Mutating a nanobody against a phage gp6-like head-tail connector protein

The starting design is a nanobody lying across the helices and neighboring loops of a phage gp6-like head-tail connector protein.

Target: MLLTLDEIKMQCRLENDFTDEDRLLELLALAAEAKATTYLNRNLYKTNDEIPELDEDGMVITEDIRLGLLMLVSHWYENRSSVSELEKSATPMAFEFLLQPRRLPVSGF

Starting nanobody: QVQLVESGGGPVEAGGSLRLSCAASGRGLRAFLFAWFRQAPGKEREFLSVLALGSGWTSIADSVKGRFTMSRDPAKITVYLQMNGLKPEDTAVYYCAAGGGSNVFGFGRPENYDDWGQGTQVTVSS

The two are predicted to dock like this:
């Protein structure tokens, strides 16, 4: 994950030793990563050395993008009702604001 | 589009190990998730493992947890399935799949993957 469980739990106001929802938190973080890659039209990596040569548009995660991911995860966690409904949840405007400066245009026809 | 080529399959004795490789190629990487599935004769494709390309996050099916691990090459779009303690029931065609992440919660479902390799045969003798 691009985020740590400790960061996610801090954002969601959960105790670090509360592990009952770790699987849910991981899936929310992964869904946030997927939303970010779709919005940016580029993949996110932890370090520059992890960007594959074939991924010309890949970038290292920045702190503003990290904050955007944390906000999206906590938004979904606080408003969760079911897994399928979380997949369809609207993206908060704050998330888009934080990521917009790094966004690439969608490859068009 | 991502083109996927599996390799590393073949015959192996029970208790042995294999490492499968899946090399991705093609213009513009749009794959967010890479997964391994297998299909034994007369059965449906079985989910084994998934990896998120960017973060390296992985999940392993309970049926193979502790024996199989999934990883990637940090510099290449190549994912691996390390298979240890192989058993005759592991005999199958092993497939690599890639998807855009549009349904992350459904990562175990074959229909959620856009691109598939041709498969590599693994045969475990007793």
């Amino acid at each position: 994950m691009l985020l740590t469980l400790d960061e996610i739990k801090m954002q969601c106001r959960l105790e670090n030793d509360f592990t009952d929802e770790d699987r849910l938190l991981e899936l929310l973080a992964l869904a946030a990563e997927a939303k970010a890659t779709t919005y940016l039209n580029r993949n996110l990596y932890k370090t520059n050395d992890e960007i594959p040569e074939l991924d010309e548009d890949g970038m290292v995660i920045t702190e503003d993008i990290r904050l955007g991911l944390l906000m999206l995860v906590s938004h979904w966690y606080e408003n969760r009702s079911s897994v399928s409904e979380l997949e369809k949840s609207a993206t908060p405007m704050a998330f888009e604001f934080l990521l917009q400066p790094r966004r690439l245009p969608v490859s068009g026809f | 589009q991502v083109q996927l080529v599996e390799s590393g399959g073949g015959p192996v004795e029970a208790g042995g190990s294999l490492r499968l490789s899946c090399a991705a190629s093609g213009r513009g990487l749009r794959a967010f998730l890479f997964a391994w599935f297998r299909q034994a004769p007369g059965k449906e494709r079985e989910f084994l493992s998934v990896l998120a390309l960017g973060s390296g996050w992985t999940s392993i099916a309970d049926s193979v947890k502790g024996r199989f691990t999934m990883s990637r090459d940090p510099a290449k779009i190549t994912v691996y399935l390390q298979m240890n303690g192989l058993k005759p029931e592991d005999t199958a065609v092993y497939y690599c799949a890639a998807g855009g992440g549009s349904n992350v919660f459904g990562f175990g479902r074959p229909e959620n993957y856009d691109d598939w390799g041709q498969g590599t045969q693994v045969t475990v003798s007793s």

Numbering is sequential along each chain, with no antibody scheme. All structures and binding outcomes here come from computation, and none has been measured.

The binder's F32 (CDR1), W57 (CDR2) and V104, F105 and F107 (CDR3) cover a largely hydrophobic target patch around L27, L30, A31 and A34. Binder S55 and S59 hydrogen-bond to target E33 and R23 respectively, while framework R72 forms a salt bridge with target E50. Mutations always refer to the binder, and each mutant is compared with the template, the best design so far.

1. Does L53W/G99A undermine what the template already does well? Prediction: No, it builds on it, and the mutant becomes the template. In CDR2, L53 only grazed target N43 and Y45, whereas W53 rests against Y45 and hydrogen-bonds to it. Tryptophan offers both a broad ring and an NH donor, a plausible match for tyrosine. CDR3 position 99 stays off the target, but its share of the gain cannot be separated.

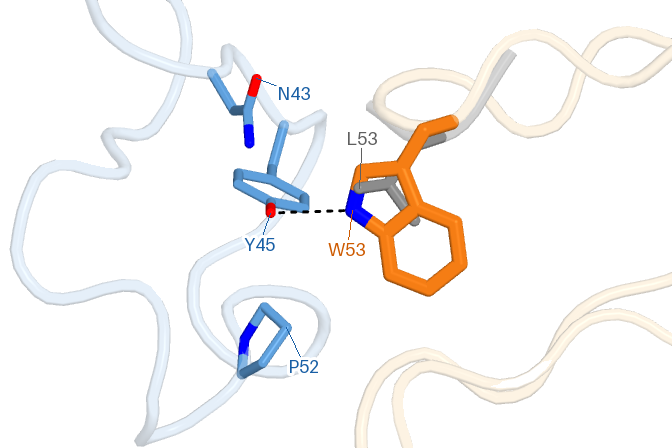
L53W near target N43, Y45 and P52, with the old side chain gray, the new one orange and target residues blue. Throughout, dashed lines are the polar contacts of just the one model drawn; some don't hold up in repeat predictions, and the text doesn't count them.

2. Can you tell how binding shifts, if at all, with G54A/F107V? Prediction: It shifts sharply downward, with no reliable bound arrangement. G54 in CDR2 skimmed target L44, Y45 and K46, and F107 lay against target L27. A methyl group may crowd the target loop, or the smaller valine may leave L27 uncovered.

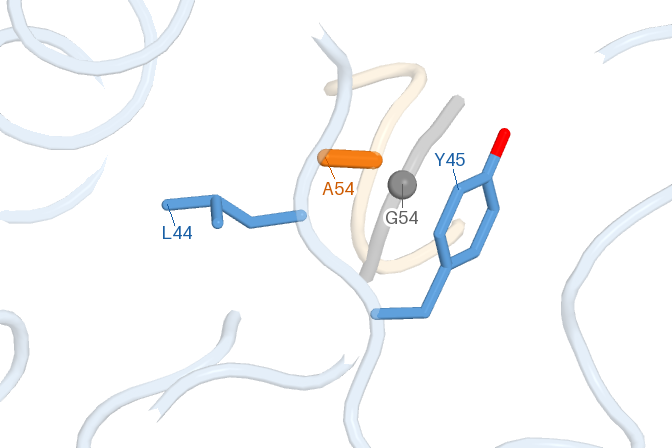
G54A beside target L44 and Y45.

3. Is G54E/N103Y a stronger binder than the template, or a weaker one? Prediction: A far weaker one, which cannot be placed with confidence. Glutamate brings bulk and charge to where glycine met the target's L44 to K46 loop, and tyrosine enlarges a CDR3 residue that only brushed target E87. Either could be responsible.

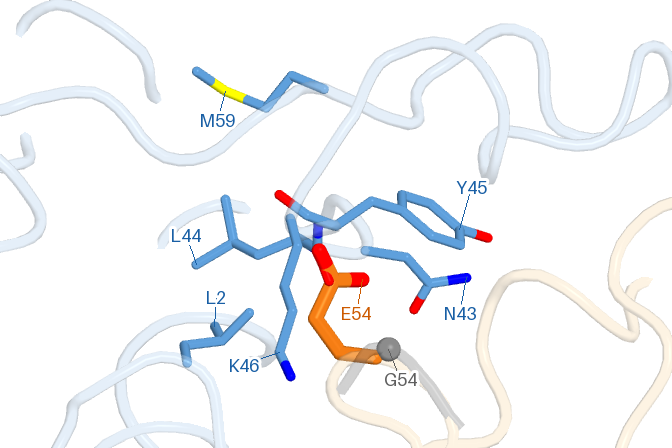
G54E overlaid on the template's pose, near target N43, L44, Y45 and K46.

4. Rate R30T: helps, hurts, or neutral? Prediction: Neutral, so the template stays. R30 in CDR1 hydrogen-bonded to target N41 and formed a salt bridge with target D57; threonine keeps neither interaction. Such polar contacts may be worth little overall because water competes for the same groups.

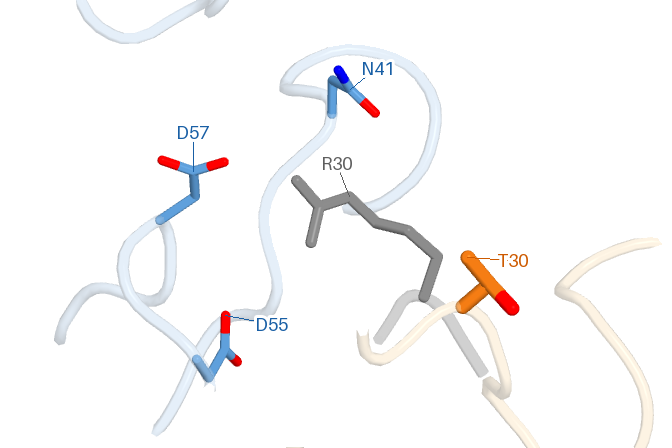
R30T near target N41, D55 and D57.

5. Does F32A undermine the template's hold on the target? Prediction: Yes, severely, and no dependable pose remains. The phenyl ring lay across target L30, E33 and A34, a stretch of helix that alanine is too small to cover. As the only mutation, it singles out F32 as a likely anchor.

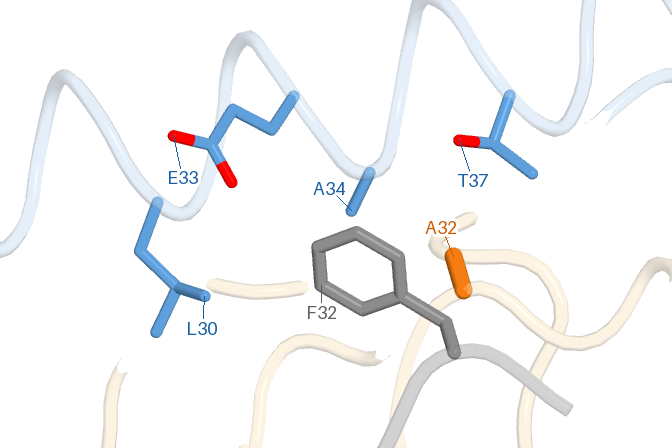
F32A facing target L30, E33, A34 and T37.

6. Which way does binding move with R30Y/S55L? Prediction: Steeply downward. Y30 gives up arginine's polar bonds and hardly reaches target N41. S55 sat against target M1 and L2, hydrogen-bonding to the M1 backbone and to E33. L55 still bonds to E33 through its backbone but leans toward target L44 and Y45, and binder W57 loses M1. Since position 30 tolerated threonine, suspicion falls on leucine disturbing the fit at the target's N-terminus, though tyrosine is not cleared.

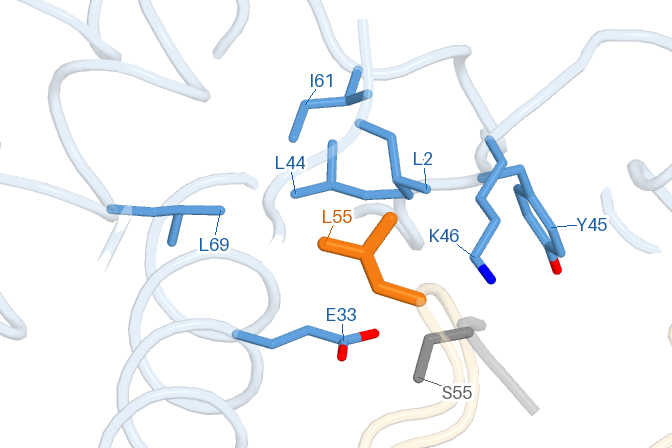
S55L among target L2, E33, L44 and Y45.

7. Which better describes G28K, stronger than the template or weaker? Prediction: Stronger, and it is carried forward. Glycine at this CDR1 position had no lasting contact, while lysine comes just within reach of target D57. Attraction between opposite charges could explain the gain, as could a less flexible loop, but the contact itself is slight.

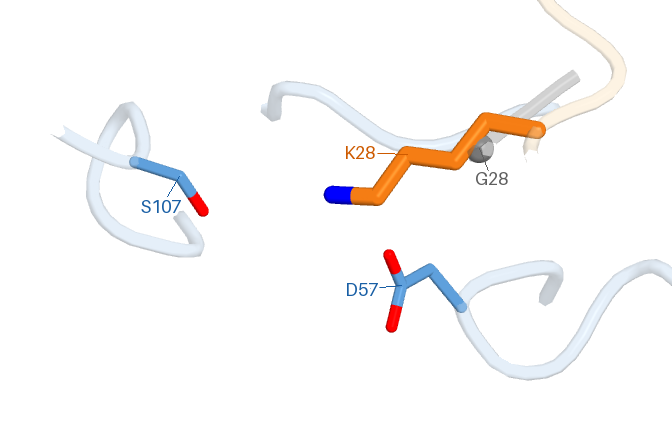
G28K near target D57 and S107.

8. Does K28G/W53I help, hurt, or make no difference? Prediction: It hurts. Glycine withdraws the charge near target D57, undoing a gain seen in isolation. Isoleucine only skims target N43 and Y45, without tryptophan's ring contact or hydrogen bond, and binder L29 loses its backbone bond to N43. Both mutations may contribute.

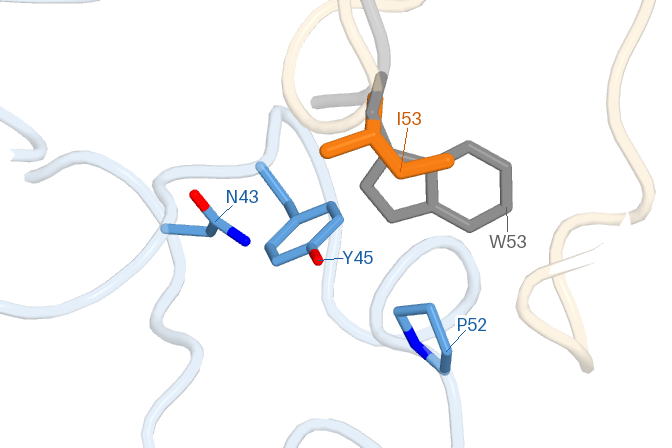
W53I near target N43, Y45 and P52.

9. Does R27S undermine what the template does well? Prediction: No, it keeps pace, and the template is retained. This CDR1 arginine made only glancing contact with target L54, and serine makes none that persists. The position seems peripheral.

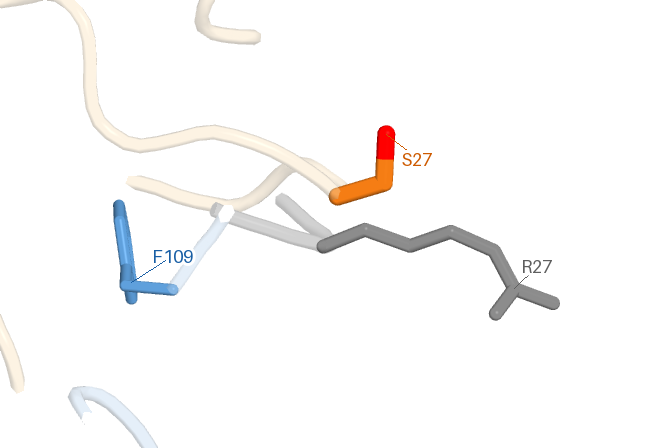
R27S with target F109.

10. How does binding shift, if at all, with G54T/F105L? Prediction: It shifts downward. T54 settles against target N43 and Y45 and hydrogen-bonds to the L44 backbone. L105 keeps phenylalanine's target partners L27, A31 and V83 and adds E87. These added contacts do not explain the loss; threonine may strain CDR2, or leucine may fill the hydrophobic site less well.

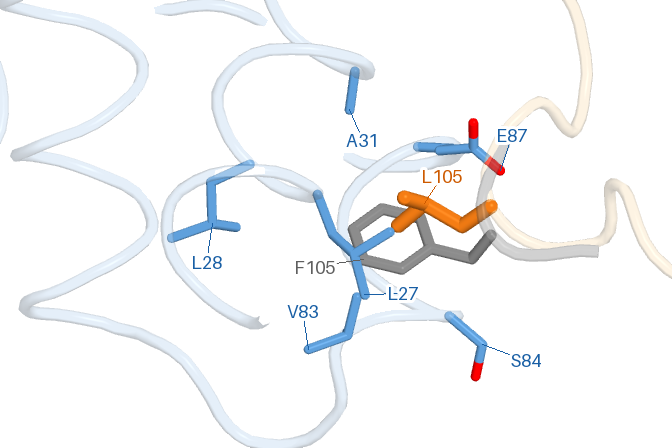
F105L among target L27, A31, V83 and E87.

11. Is L29F/G101Y the stronger binder, or is the template? Prediction: The template; the mutant is weaker. F29 in CDR1 preserves the backbone bond to target N43 and reaches D55. In CDR3, G101 scarcely met target A34, whereas Y101 leans on target T38 and hydrogen-bonds to N41. Meanwhile binder F32 loses target T37, so the new rings may be nudging that anchor.

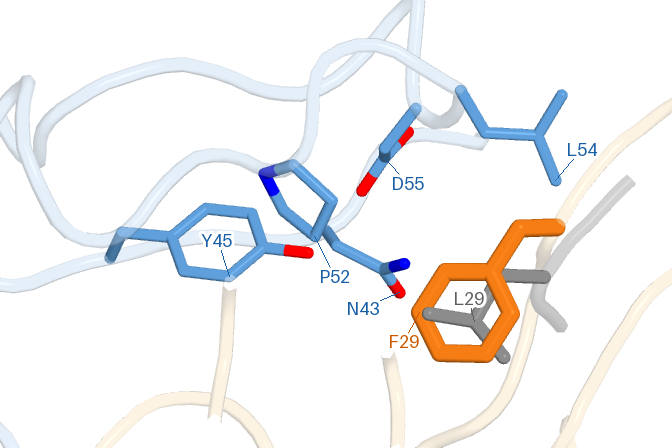
L29F near target N43, L54 and D55.

12. Rate G54V/V104Y: helps, hurts, or neutral? Prediction: It hurts badly, leaving no credible placement. V104 nestled against target L30 and A31, where a tyrosine ring may not fit. Valine also puts a branched side chain where G54 approached the target loop, so crowding at either site is plausible.

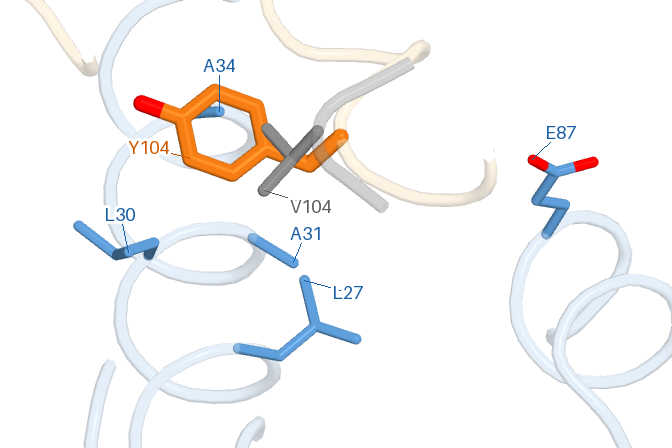
V104Y facing target L27, L30, A31 and A34.

13. Does K28R undermine the template? Prediction: No, it keeps pace, and lysine stays. Like lysine, arginine lightly touches target D57, and it also brushes target N41 and S107. Their equivalence fits the idea that positive charge matters here more than exact shape.

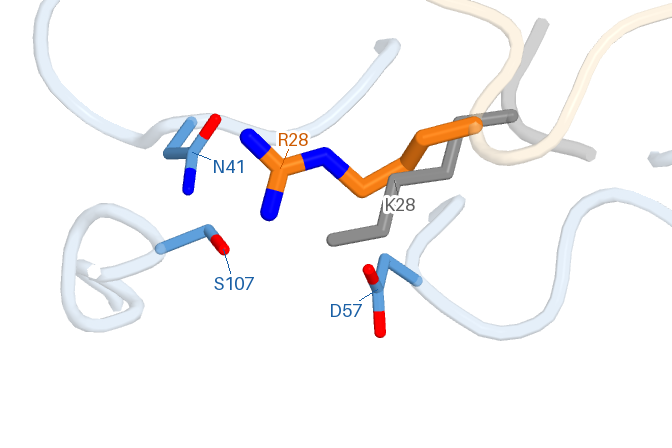
K28R near target N41, D57 and S107.

14. What happens to binding with G54D/F105Y? Prediction: It drops steeply, and the pose becomes uncertain. Aspartate puts a charge against the target's L44 to K46 loop. Tyrosine adds a hydroxyl where F105 met the nonpolar target residues L27, A31 and V83. Burying either polar group without a partner could be costly.

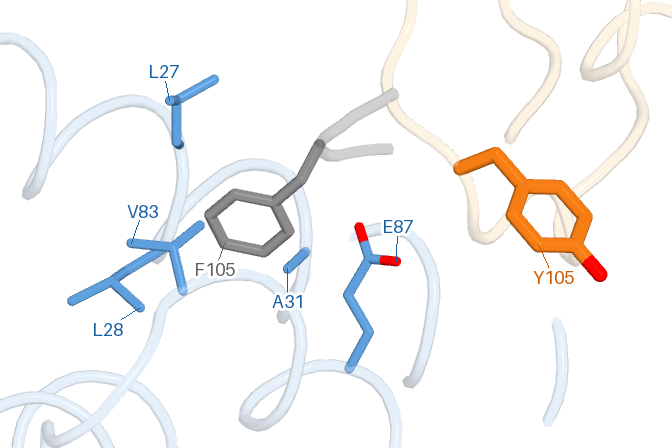
F105Y overlaid on the template's pose, among target L27, A31, V83 and E87.

15. Is L33F/G108D stronger than the template, or weaker? Prediction: Stronger, and it becomes the template. Neither CDR1 position 33 nor CDR3 position 108 holds the target before or after. Elsewhere, binder V104 gains target L27 and F105 gains target L28, while F32 loses target T37. The mutations may act indirectly by shaping the loops, and neither can be credited alone.

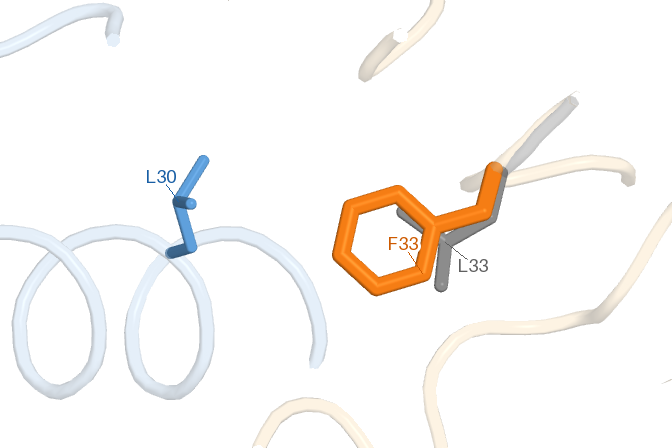
L33F near target L30.

16. Does W57V help, hurt, or leave binding unchanged? Prediction: It hurts greatly. Valine still touches tryptophan's target partners M1 and L30, but the nanobody sits differently. Binder F32 loses target L30 and E33, and binder L29 trades target N43 for L54 and D55. The large ring apparently props the whole interface in position.

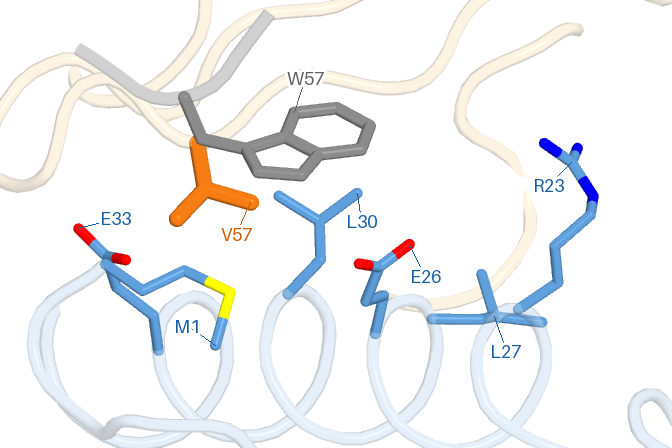
W57V near target M1, L27, L30 and E33.

17. Does G54E/S55D undermine what the template does well? Prediction: Yes, drastically, with no trustworthy pose left. G54 bordered the target's L44 to K46 loop, and S55 fitted against target M1 and L2, bonding to the M1 backbone. Adjacent carboxylates would be hard to bury here and might be repelled by target E33.

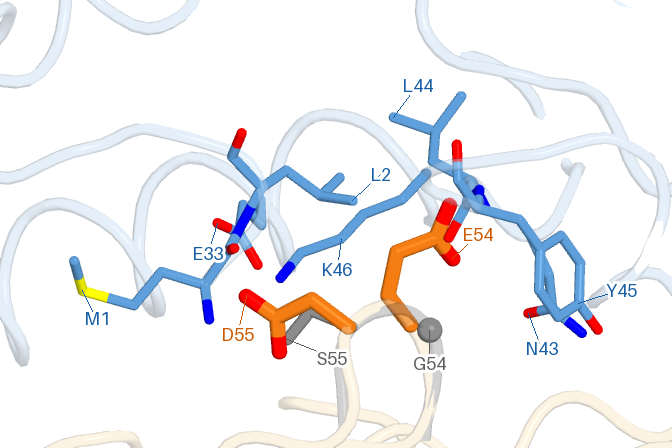
G54E and S55D overlaid on the template's pose, near target M1, L2, E33, L44 and Y45.

The best design overall is mutant 15, which carries G28K, L33F, L53W, G99A and G108D and is predicted to bind far better than the start. In its confidently modelled interface, binder K28 forms a salt bridge with target D57.

Final nanobody: QVQLVESGGGPVEAGGSLRLSCAASGRKLRAFFFAWFRQAPGKEREFLSVLAWGSGWTSIADSVKGRFTMSRDPAKITVYLQMNGLKPEDTAVYYCAAAGGSNVFGFDRPENYDDWGQGTQVTVSS

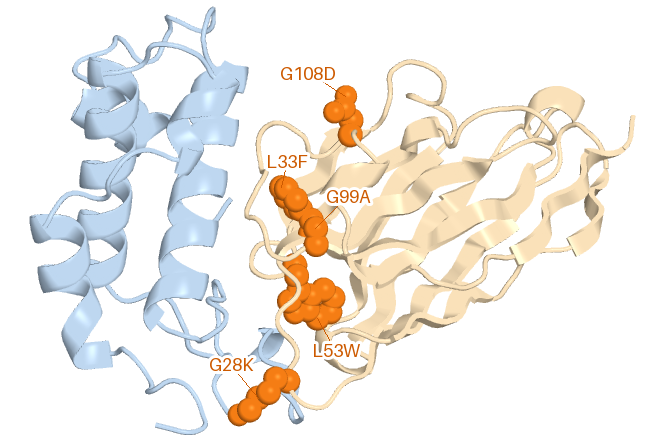
The final complex, with the target pale blue, the binder pale orange and side chains that differ from the start as orange spheres.

What does this target want? The predictions favor large aromatic side chains at binder positions 32 and 57, covering the helix around target L30; shrinking either alone is very costly. They favor keeping hydrophobic V104, F105 and F107 against the patch around target L27, although these were changed only alongside position 54. At the target's loops, they favor tryptophan at binder position 53 for Y45 and lysine or arginine at 28 for D57. The arginines at binder positions 27 and 30 appear individually dispensable.

The predictions also favor small residues in the CDR2 turn, glycine at 54 and serine at 55. Every mutant replacing either fares worse, though always with a second mutation present. Avoid bulk or negative charge there, and do not assume that extra contacts mean stronger predicted binding.